Designing a minibinder against a thiamine-binding protein domain

A small serine offers its hydroxyl from a strand at the heart of this site, with hydrophobic side chains on one side and charged ones on the other. The target is a thiamine-binding protein domain-containing protein from saccharomyceta, and the binder has three helices. All structures and binding effects here are computed rather than measured, so they may be mistaken.

Target: MEYSTLPTPPICVADFSLSPLATPTASISNEIAAVQQLMKASGLSYSMHSAGTTVEGPWESVTCLIGQAHTLLHRNGVMRIQTDVRIGTRTDKEEHFAGKVSKVESILARKEDTTRAEGDQRKKQAVDL

Starting binder: MSALEVYEERLRAIERARRSGRISPEEAAERFYIVLRFYEQYLRFRARGEVDYSFAEFLRLQQ

Folding the sequences together gives this model.
């Protein structure tokens, strides 16, 4: 088998814990703001909840975004960063998963092509306090 | 707030969501696990003297 030709998953869901180490100050407010802006600019789907934020998207986009967060913080003077990542994929309920992604990202733009009438539900909206 | 107090408040928030039906018991279990993982990672680096920022800031940094 030619392992180098294996594609990456087209969709995944990630949670990650990015730890800036040896920071110049005991406050990381600037680092928080920078990473939040990066995540917002990515265009990837995410949901906010009391345990943090879950990021959804193609494997390569999600892993690239995490790497970009490291680069951004290093440029801001963070000397060391360690990140743990929990990432999941599934293939057993593809139509259900695809319907959710379509509704979140493109409800207004592409509900006429891909989601078709019966998949029109907004079930993954997280509301936390 | 201390790291423990922040951790406990996050657990209570997840439990409130489960009790109200906003999330399933399975989703609540996943969220509990995620917060526990974040807390353990933070405490590990805190104990090694590798971080000085608060657990609340740590959580705000995570996506």
């Amino acid at each position: 088998m030619e392992y180098s030709t294996l594609p990456t998953p087209p969709i995944c869901v990630a949670d990650f814990s990015l730890s800036p180490l040896a920071t110049p100050t005991a406050s990381i407010s600037n680092e928080i703001a920078a990473v939040q802006q990066l995540m917002k600019a990515s265009g990837l789907s995410y949901s906010m909840h009391s345990a943090g934020t879950t990021v959804e998207g193609p494997w390569e986009s999600v892993t690239c975004l995490i790497g970009q967060a490291h680069t951004l913080l290093h440029r801001n003077g963070v000397m060391r960063i360690q990140t743990d990542v929990r990432i999941g994929t599934r293939t057993d309920k593809e139509e259900h998963f695809a319907g959710k992604v379509s509704k979140v990202e493109s409800i207004l733009a592409r509900k006429e092509d891909t989601t078709r009438a019966e998949g029109d539900q907004r079930k993954k909206q997280a509301v936390d306090l | 707030m201390s790291a423990l107090e922040v951790y406990e408040e996050r657990l209570r928030a997840i439990e409130r969501a489960r009790r109200s039906g906003r999330i399933s018991p399975e989703e609540a279990a996943e969220r509990f696990y995620i917060v526990l993982r974040f807390y353990e990672q933070y405490l590990r680096f805190r104990a090694r003297g590798e971080v000085d920022y608060s657990f609340a800031e740590f959580l705000r940094l995570q996506q």

Each mutant is compared with the working design, the best so far. Mutated residues are always the binder's, and the partners they touch are the target's.

1. The first mutant combines phenylalanine 38 to histidine, tyrosine 53 to tryptophan and leucine 61 to tryptophan. Phe38 rests on the target's Ser17, Tyr53 hydrogen-bonds to the Pro20 backbone, and Leu61 sits among Leu18, Pro20, Ile28, Ile32 and Val35. It ranks far worse, with no reliable binding pose. Two bulkier rings may overcrowd the hydrophobic patch.

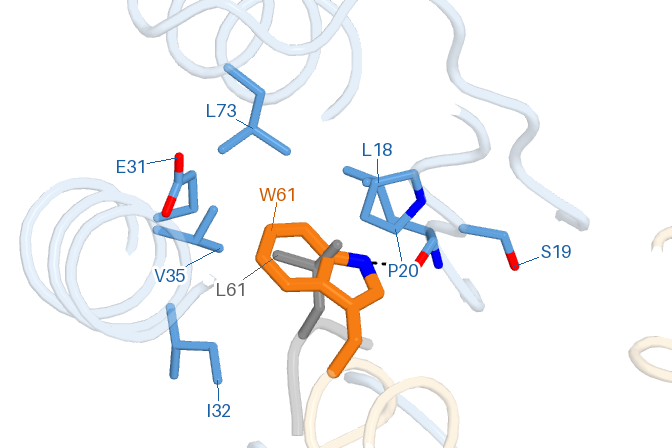
Leucine 61 to tryptophan near Leu18, Ile32 and Val35, with the old side chain gray, the new one orange and target residues blue. Only one of the repeated predictions is pictured each time, with dashes for its possible hydrogen bonds; the text follows the consensus of the predictions, so the two can differ.

2. Next come arginine 10 to leucine, arginine 31 to proline and arginine 44 to lysine. Arg10 grazes Ser50, Arg31 lies against His49 and Ala51, and Arg44 has no steady partner. The mutations are predicted to destabilize the complex severely, and no dependable pose emerges. Proline, which disrupts helical hydrogen bonding, is the natural suspect within helix 2.

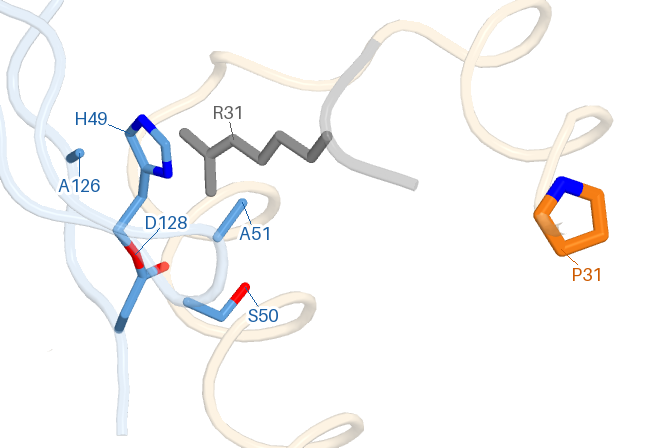
Arginine 31 to proline, overlaid on the earlier pose beside His49 and Ala51.

3. Glutamine 63 to serine shortens the last residue, which touches Met39 and hydrogen-bonds through its backbone to Thr53. The ranking is essentially unchanged, so Gln63 stays. Serine loses Met39 but preserves the backbone bond, suggesting that the side chain adds little.

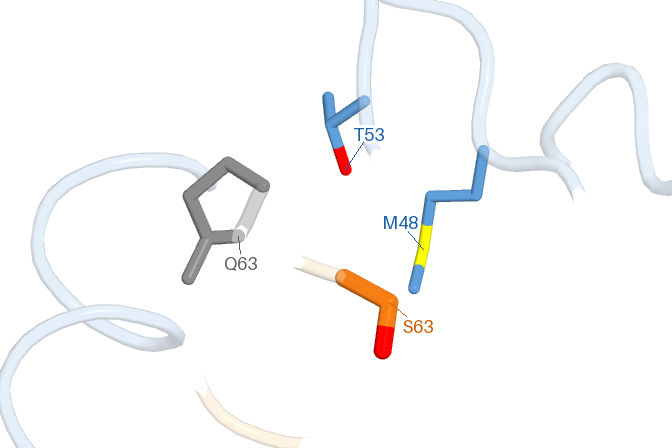
Glutamine 63 to serine near Met48 and Thr53.

4. Phenylalanine 38 to histidine now appears alone, replacing the ring that rests on Ser17. This ranks better and becomes the working design. His38 retains that packing and adds hydrogen bonds to Ser17 and the Ala51 backbone. A polar ring probably suits these partners because it can satisfy groups that phenylalanine only covers. This also points to the tryptophans as the trouble in mutant 1.

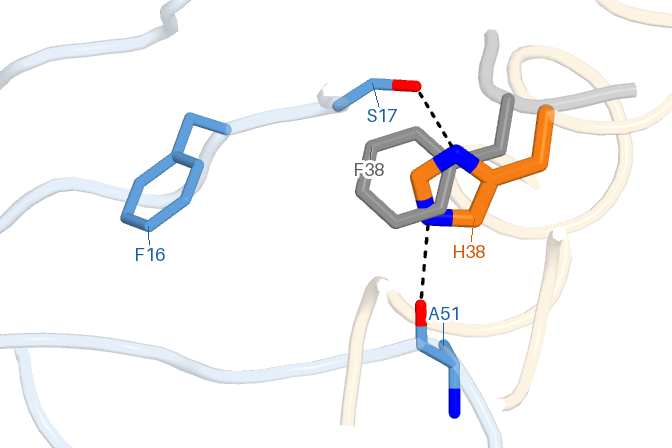
Phenylalanine 38 to histidine beside Ser17 and Ala51.

5. This mutant carries arginine 10 to histidine, isoleucine 14 to phenylalanine and phenylalanine 45 to tryptophan. Arg10 bonds to the Ser50 backbone, Ile14 brushes Ser50, and Phe45 covers Ser19, Leu21 and Gln82. It ranks worse and cannot be placed with confidence. The larger rings at 14 and 45 may not fit, though neither is tested alone.

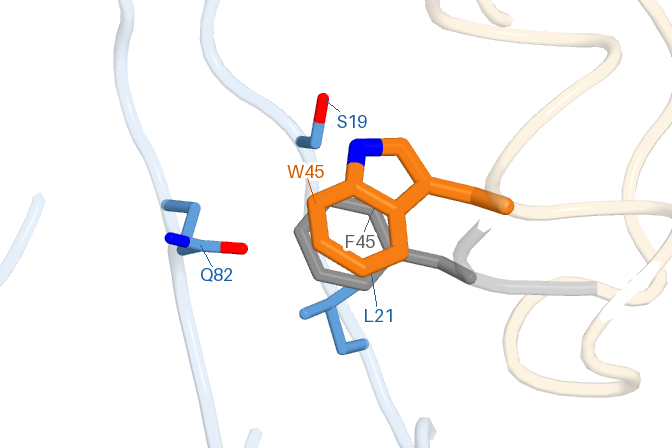
Phenylalanine 45 to tryptophan by Ser19, Leu21 and Gln82.

6. Arginine 31 to glutamine, arginine 37 to methionine and phenylalanine 58 to isoleucine go in together. The arginines form salt bridges with Asp128 and Asp15 respectively, and Phe58 leans on Ser19. The combination is predicted to destabilize the complex. Both bridges vanish, Met37 settles against Asp84, and Ile58 hardly reaches the target. Lost charge pairing and thinner packing could both contribute.

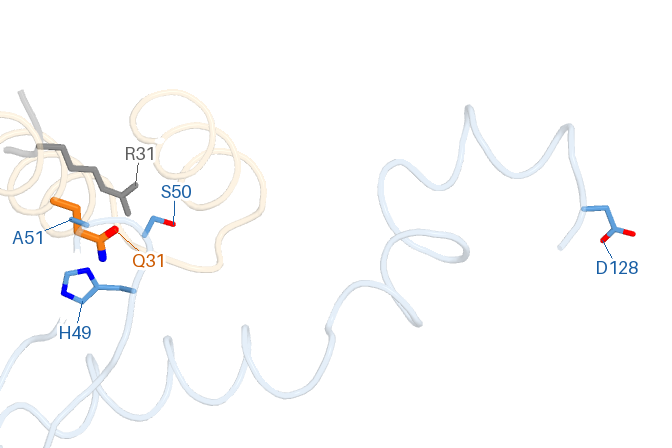
Arginine 31 to glutamine near His49, Ala51 and Asp128.

7. Here we have histidine 38 to phenylalanine, phenylalanine 58 to leucine and leucine 61 to alanine. His38 bonds to Ser17 and Ala51, Phe58 contacts Ser19, and Leu61 fills the hydrophobic patch. The mutant ranks far worse, without a credible pose. Besides giving up the histidine's bonds, it probably leaves a cavity at 61.

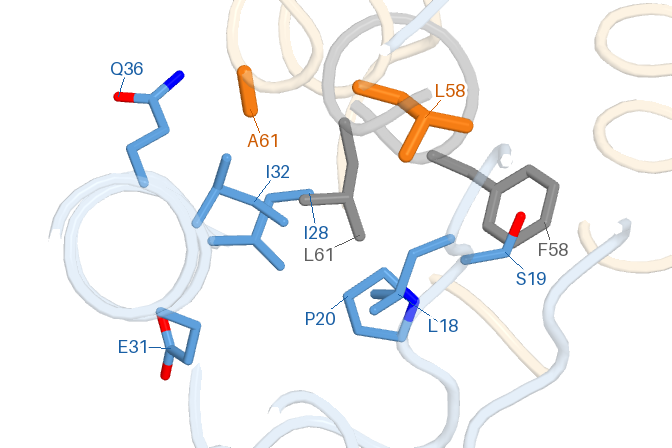
Leucine 61 to alanine and phenylalanine 58 to leucine, facing Leu18, Ser19, Pro20 and Ile32.

8. Valine 35 to leucine joins glutamate 57 to aspartate and leucine 61 to isoleucine. Val35 touches Ala51, Glu57 bonds to Ser27 and the Ile28 backbone, and Leu61 occupies the patch. Together they are predicted to stabilize the complex, and all are carried forward. Leu35 and Ile61 keep the old partners, while Asp57 loses its hydrogen bonds but still lies against Ile28 and Ile32. The binder's Ile34 gains Asp15 and His49. A subtly improved fit is plausible, but the contacts offer no clear explanation.

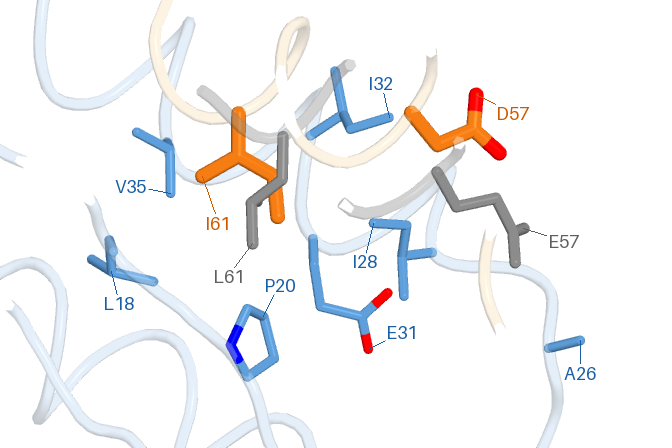
Leucine 61 to isoleucine and glutamate 57 to aspartate, near Leu18, Ile28, Ile32 and Val35.

9. The mutations are isoleucine 14 to valine, isoleucine 61 to phenylalanine and glutamine 62 to phenylalanine. Ile14 skims Ser50 and Ala51, Ile61 sits in the patch, and Gln62 bonds to the Leu18 backbone and Thr53. The result ranks far worse. Both rings find extra partners, including Glu31 for Phe61 and Phe16 and Met39 for Phe62, but the Leu18 bond is gone. Added bulk seems a poor trade for that bond.

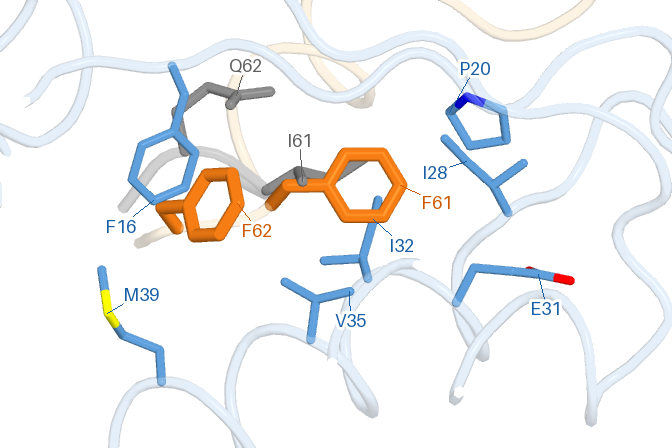
Isoleucine 61 and glutamine 62, each to phenylalanine, among Phe16, Ile32, Val35 and Met39.

10. Isoleucine 14 to valine returns with leucine 35 to glutamate and phenylalanine 58 to isoleucine. Ile14 is barely in contact, Leu35 meets Ala51, and Phe58 meets Ser19. A large destabilization is predicted, with no trustworthy pose. Burying a charge against alanine could be costly, as could losing the ring at 58.

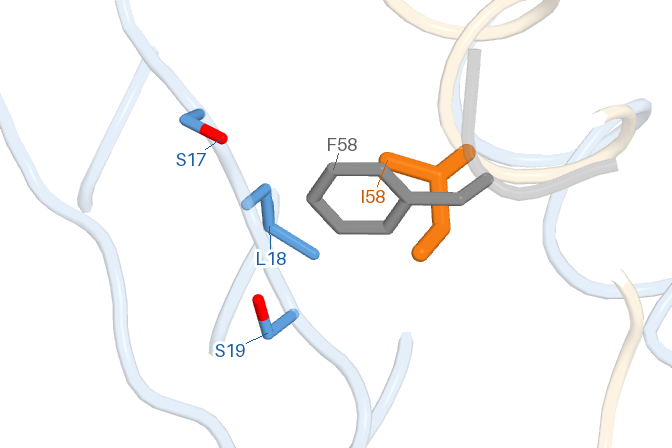
Phenylalanine 58 to isoleucine, overlaid on the earlier pose by Ser17, Leu18 and Ser19.

11. Proline 25 to glutamate and glutamate 40 to lysine accompany glutamine 62 to asparagine. Only Gln62 has steady partners: Ser17, Leu18 and Thr53. This ranks better and takes over as the working design. Asn62 preserves the Leu18 backbone bond with a shorter side chain, and the binder's Arg37 gains a hydrogen bond to Ser17. Glu25 and Lys40 make no steady contacts, so any benefit from them may come through helix stability or overall electrostatics.

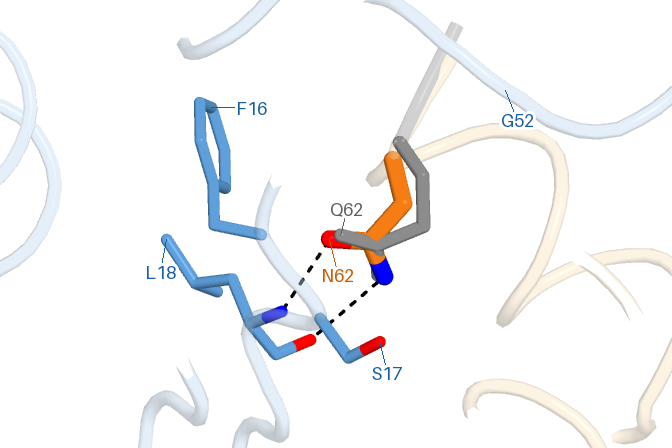
Glutamine 62 to asparagine beside Ser17 and Leu18.

12. Now take glutamate 27 to leucine, histidine 38 to phenylalanine and glutamine 63 to methionine. Glu27 has no steady partner, His38 bonds to Ser17 and Ala51, and Gln63 touches Met48 and bonds to the His49 backbone and Thr53. The mutant ranks worse. The pose shifts, Met63 rests on His49 and Ser50, and the hydrogen bonds at 38 and 63 disappear. Mutant 4 makes the missing histidine a likely contributor.

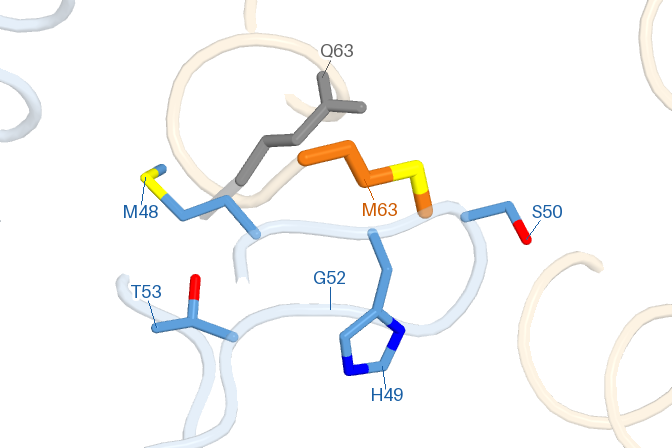
Glutamine 63 to methionine near Met48, His49, Ser50 and Thr53.

13. Arginine 10 to glutamate comes with glutamine 41 to serine and arginine 60 to phenylalanine. Arg10 touches Ser50, Gln41 bonds to Ser19 and the backbones of Ser17 and Gln82, and Arg60 lies on Ile32. The set is predicted to stabilize the complex and is kept. In a shifted pose, Glu10 bonds to Ser50, Ser41 bonds to Asp84, and Phe60 gives Ile32 a hydrophobic neighbor. The binder's Tyr7 and Leu11 also reach the target's Arg122. Any of these could help.

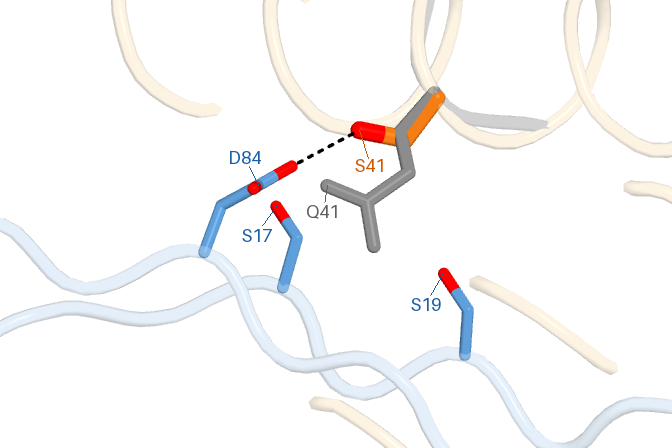
Glutamine 41 to serine near Ser17, Ser19 and Asp84.

14. Asparagine 62 to phenylalanine, on its own, replaces the amide that bonds to the Leu18 backbone. It ranks far worse, and no convincing pose remains. Phenylalanine is bulkier and cannot make that side-chain bond, so this position appears to need an amide, consistent with mutant 9.

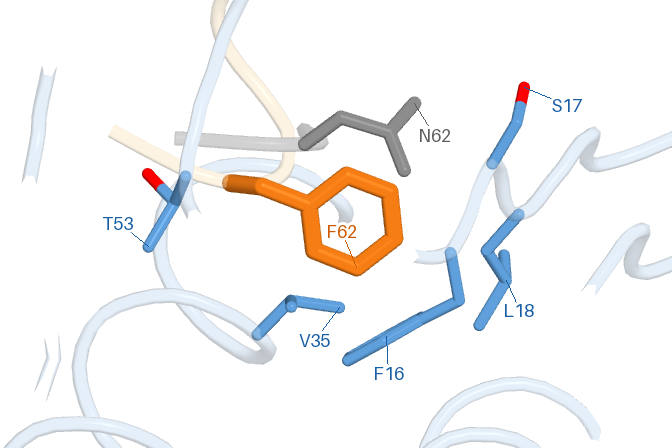
Asparagine 62 to phenylalanine beside Phe16, Ser17 and Leu18.

15. Leucine 4 to glutamate, arginine 18 to leucine and arginine 22 to lysine alter the periphery. Arg18 rests on Thr115, while Leu4 and Arg22 just brush Val127 and Glu105. The ranking holds about level, and the working design stays. The pose moves, none of the new residues has a steady partner, and the binder's Tyr7 and Leu11 release Arg122. Contacts with the target's tail therefore seem dispensable.

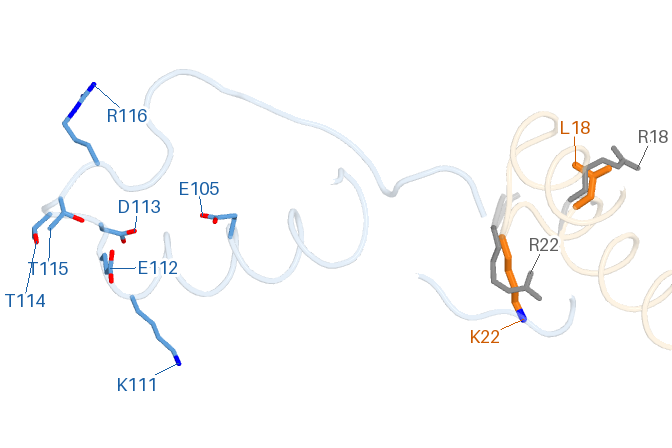
Arginine 18 to leucine and arginine 22 to lysine, near Glu105 and Thr115.

16. This mutant has glutamate 25 to lysine, glutamate 27 to methionine and phenylalanine 58 to histidine. Glu25 touches Thr114 near the like-charged Glu118, Glu27 grazes His49 and Val101, and Phe58 spans Ser17, Leu18 and Ser19. It ranks worse. The pose shifts, leaving Lys25 and Met27 without steady partners, while His58 bonds to Ser17 but packs only against Ser19. Broad nonpolar coverage may matter more here than another hydrogen bond.

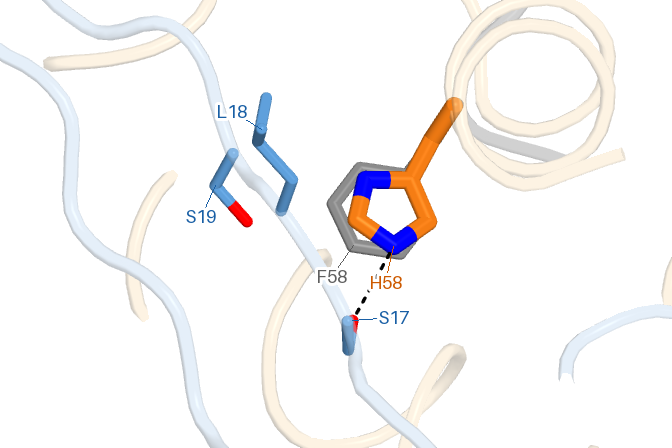
Phenylalanine 58 to histidine over Ser17, Leu18 and Ser19.

The best design is mutant 13, which includes the mutations from 4, 8 and 11. It ranks far better than the start, and its interface is predicted with confidence.

Final binder: MSALEVYEEELRAIERARRSGRISEEEAAERFYILLRHYKSYLRFRARGEVDYSFADFLFINQ

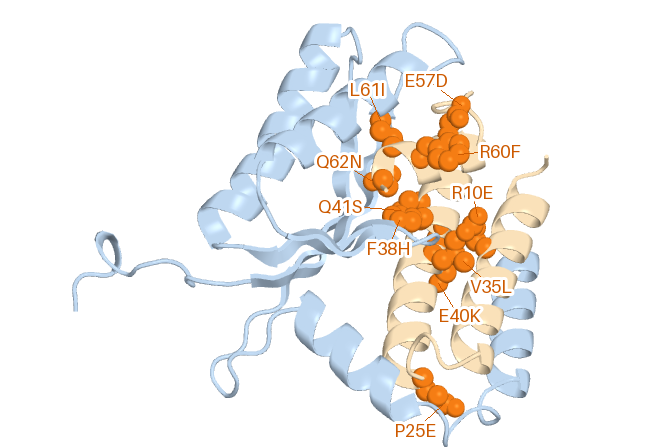
The final complex, with the target pale blue, the binder pale orange and side chains that differ from the start as orange spheres.

The predictions favor a binder whose helices 2 and 3 meet the target's strand around Ser17 with well-placed polar groups. The clearest preferences are histidine at binder position 38, bonding to Ser17 and Ala51, and an amide at 62, bonding to the Leu18 backbone.

Evidence from combined mutations favors leucine or isoleucine at 61 against the target's Ile32 and Val35, phenylalanine at 58 over the strand, and a nonpolar residue at 35. The best model also has the binder's Phe45, Tyr53 and Phe60 covering hydrophobic surface, Arg37 pairing with the target's Asp15, and Ser41 bonding to its Asp84. The side chain at 63 and contacts with the target's tail appear to matter less.

The predictions argue against phenylalanine at 38 or 62 and, less directly, against aromatic rings or alanine at 61, glutamate at 35 and proline at 31.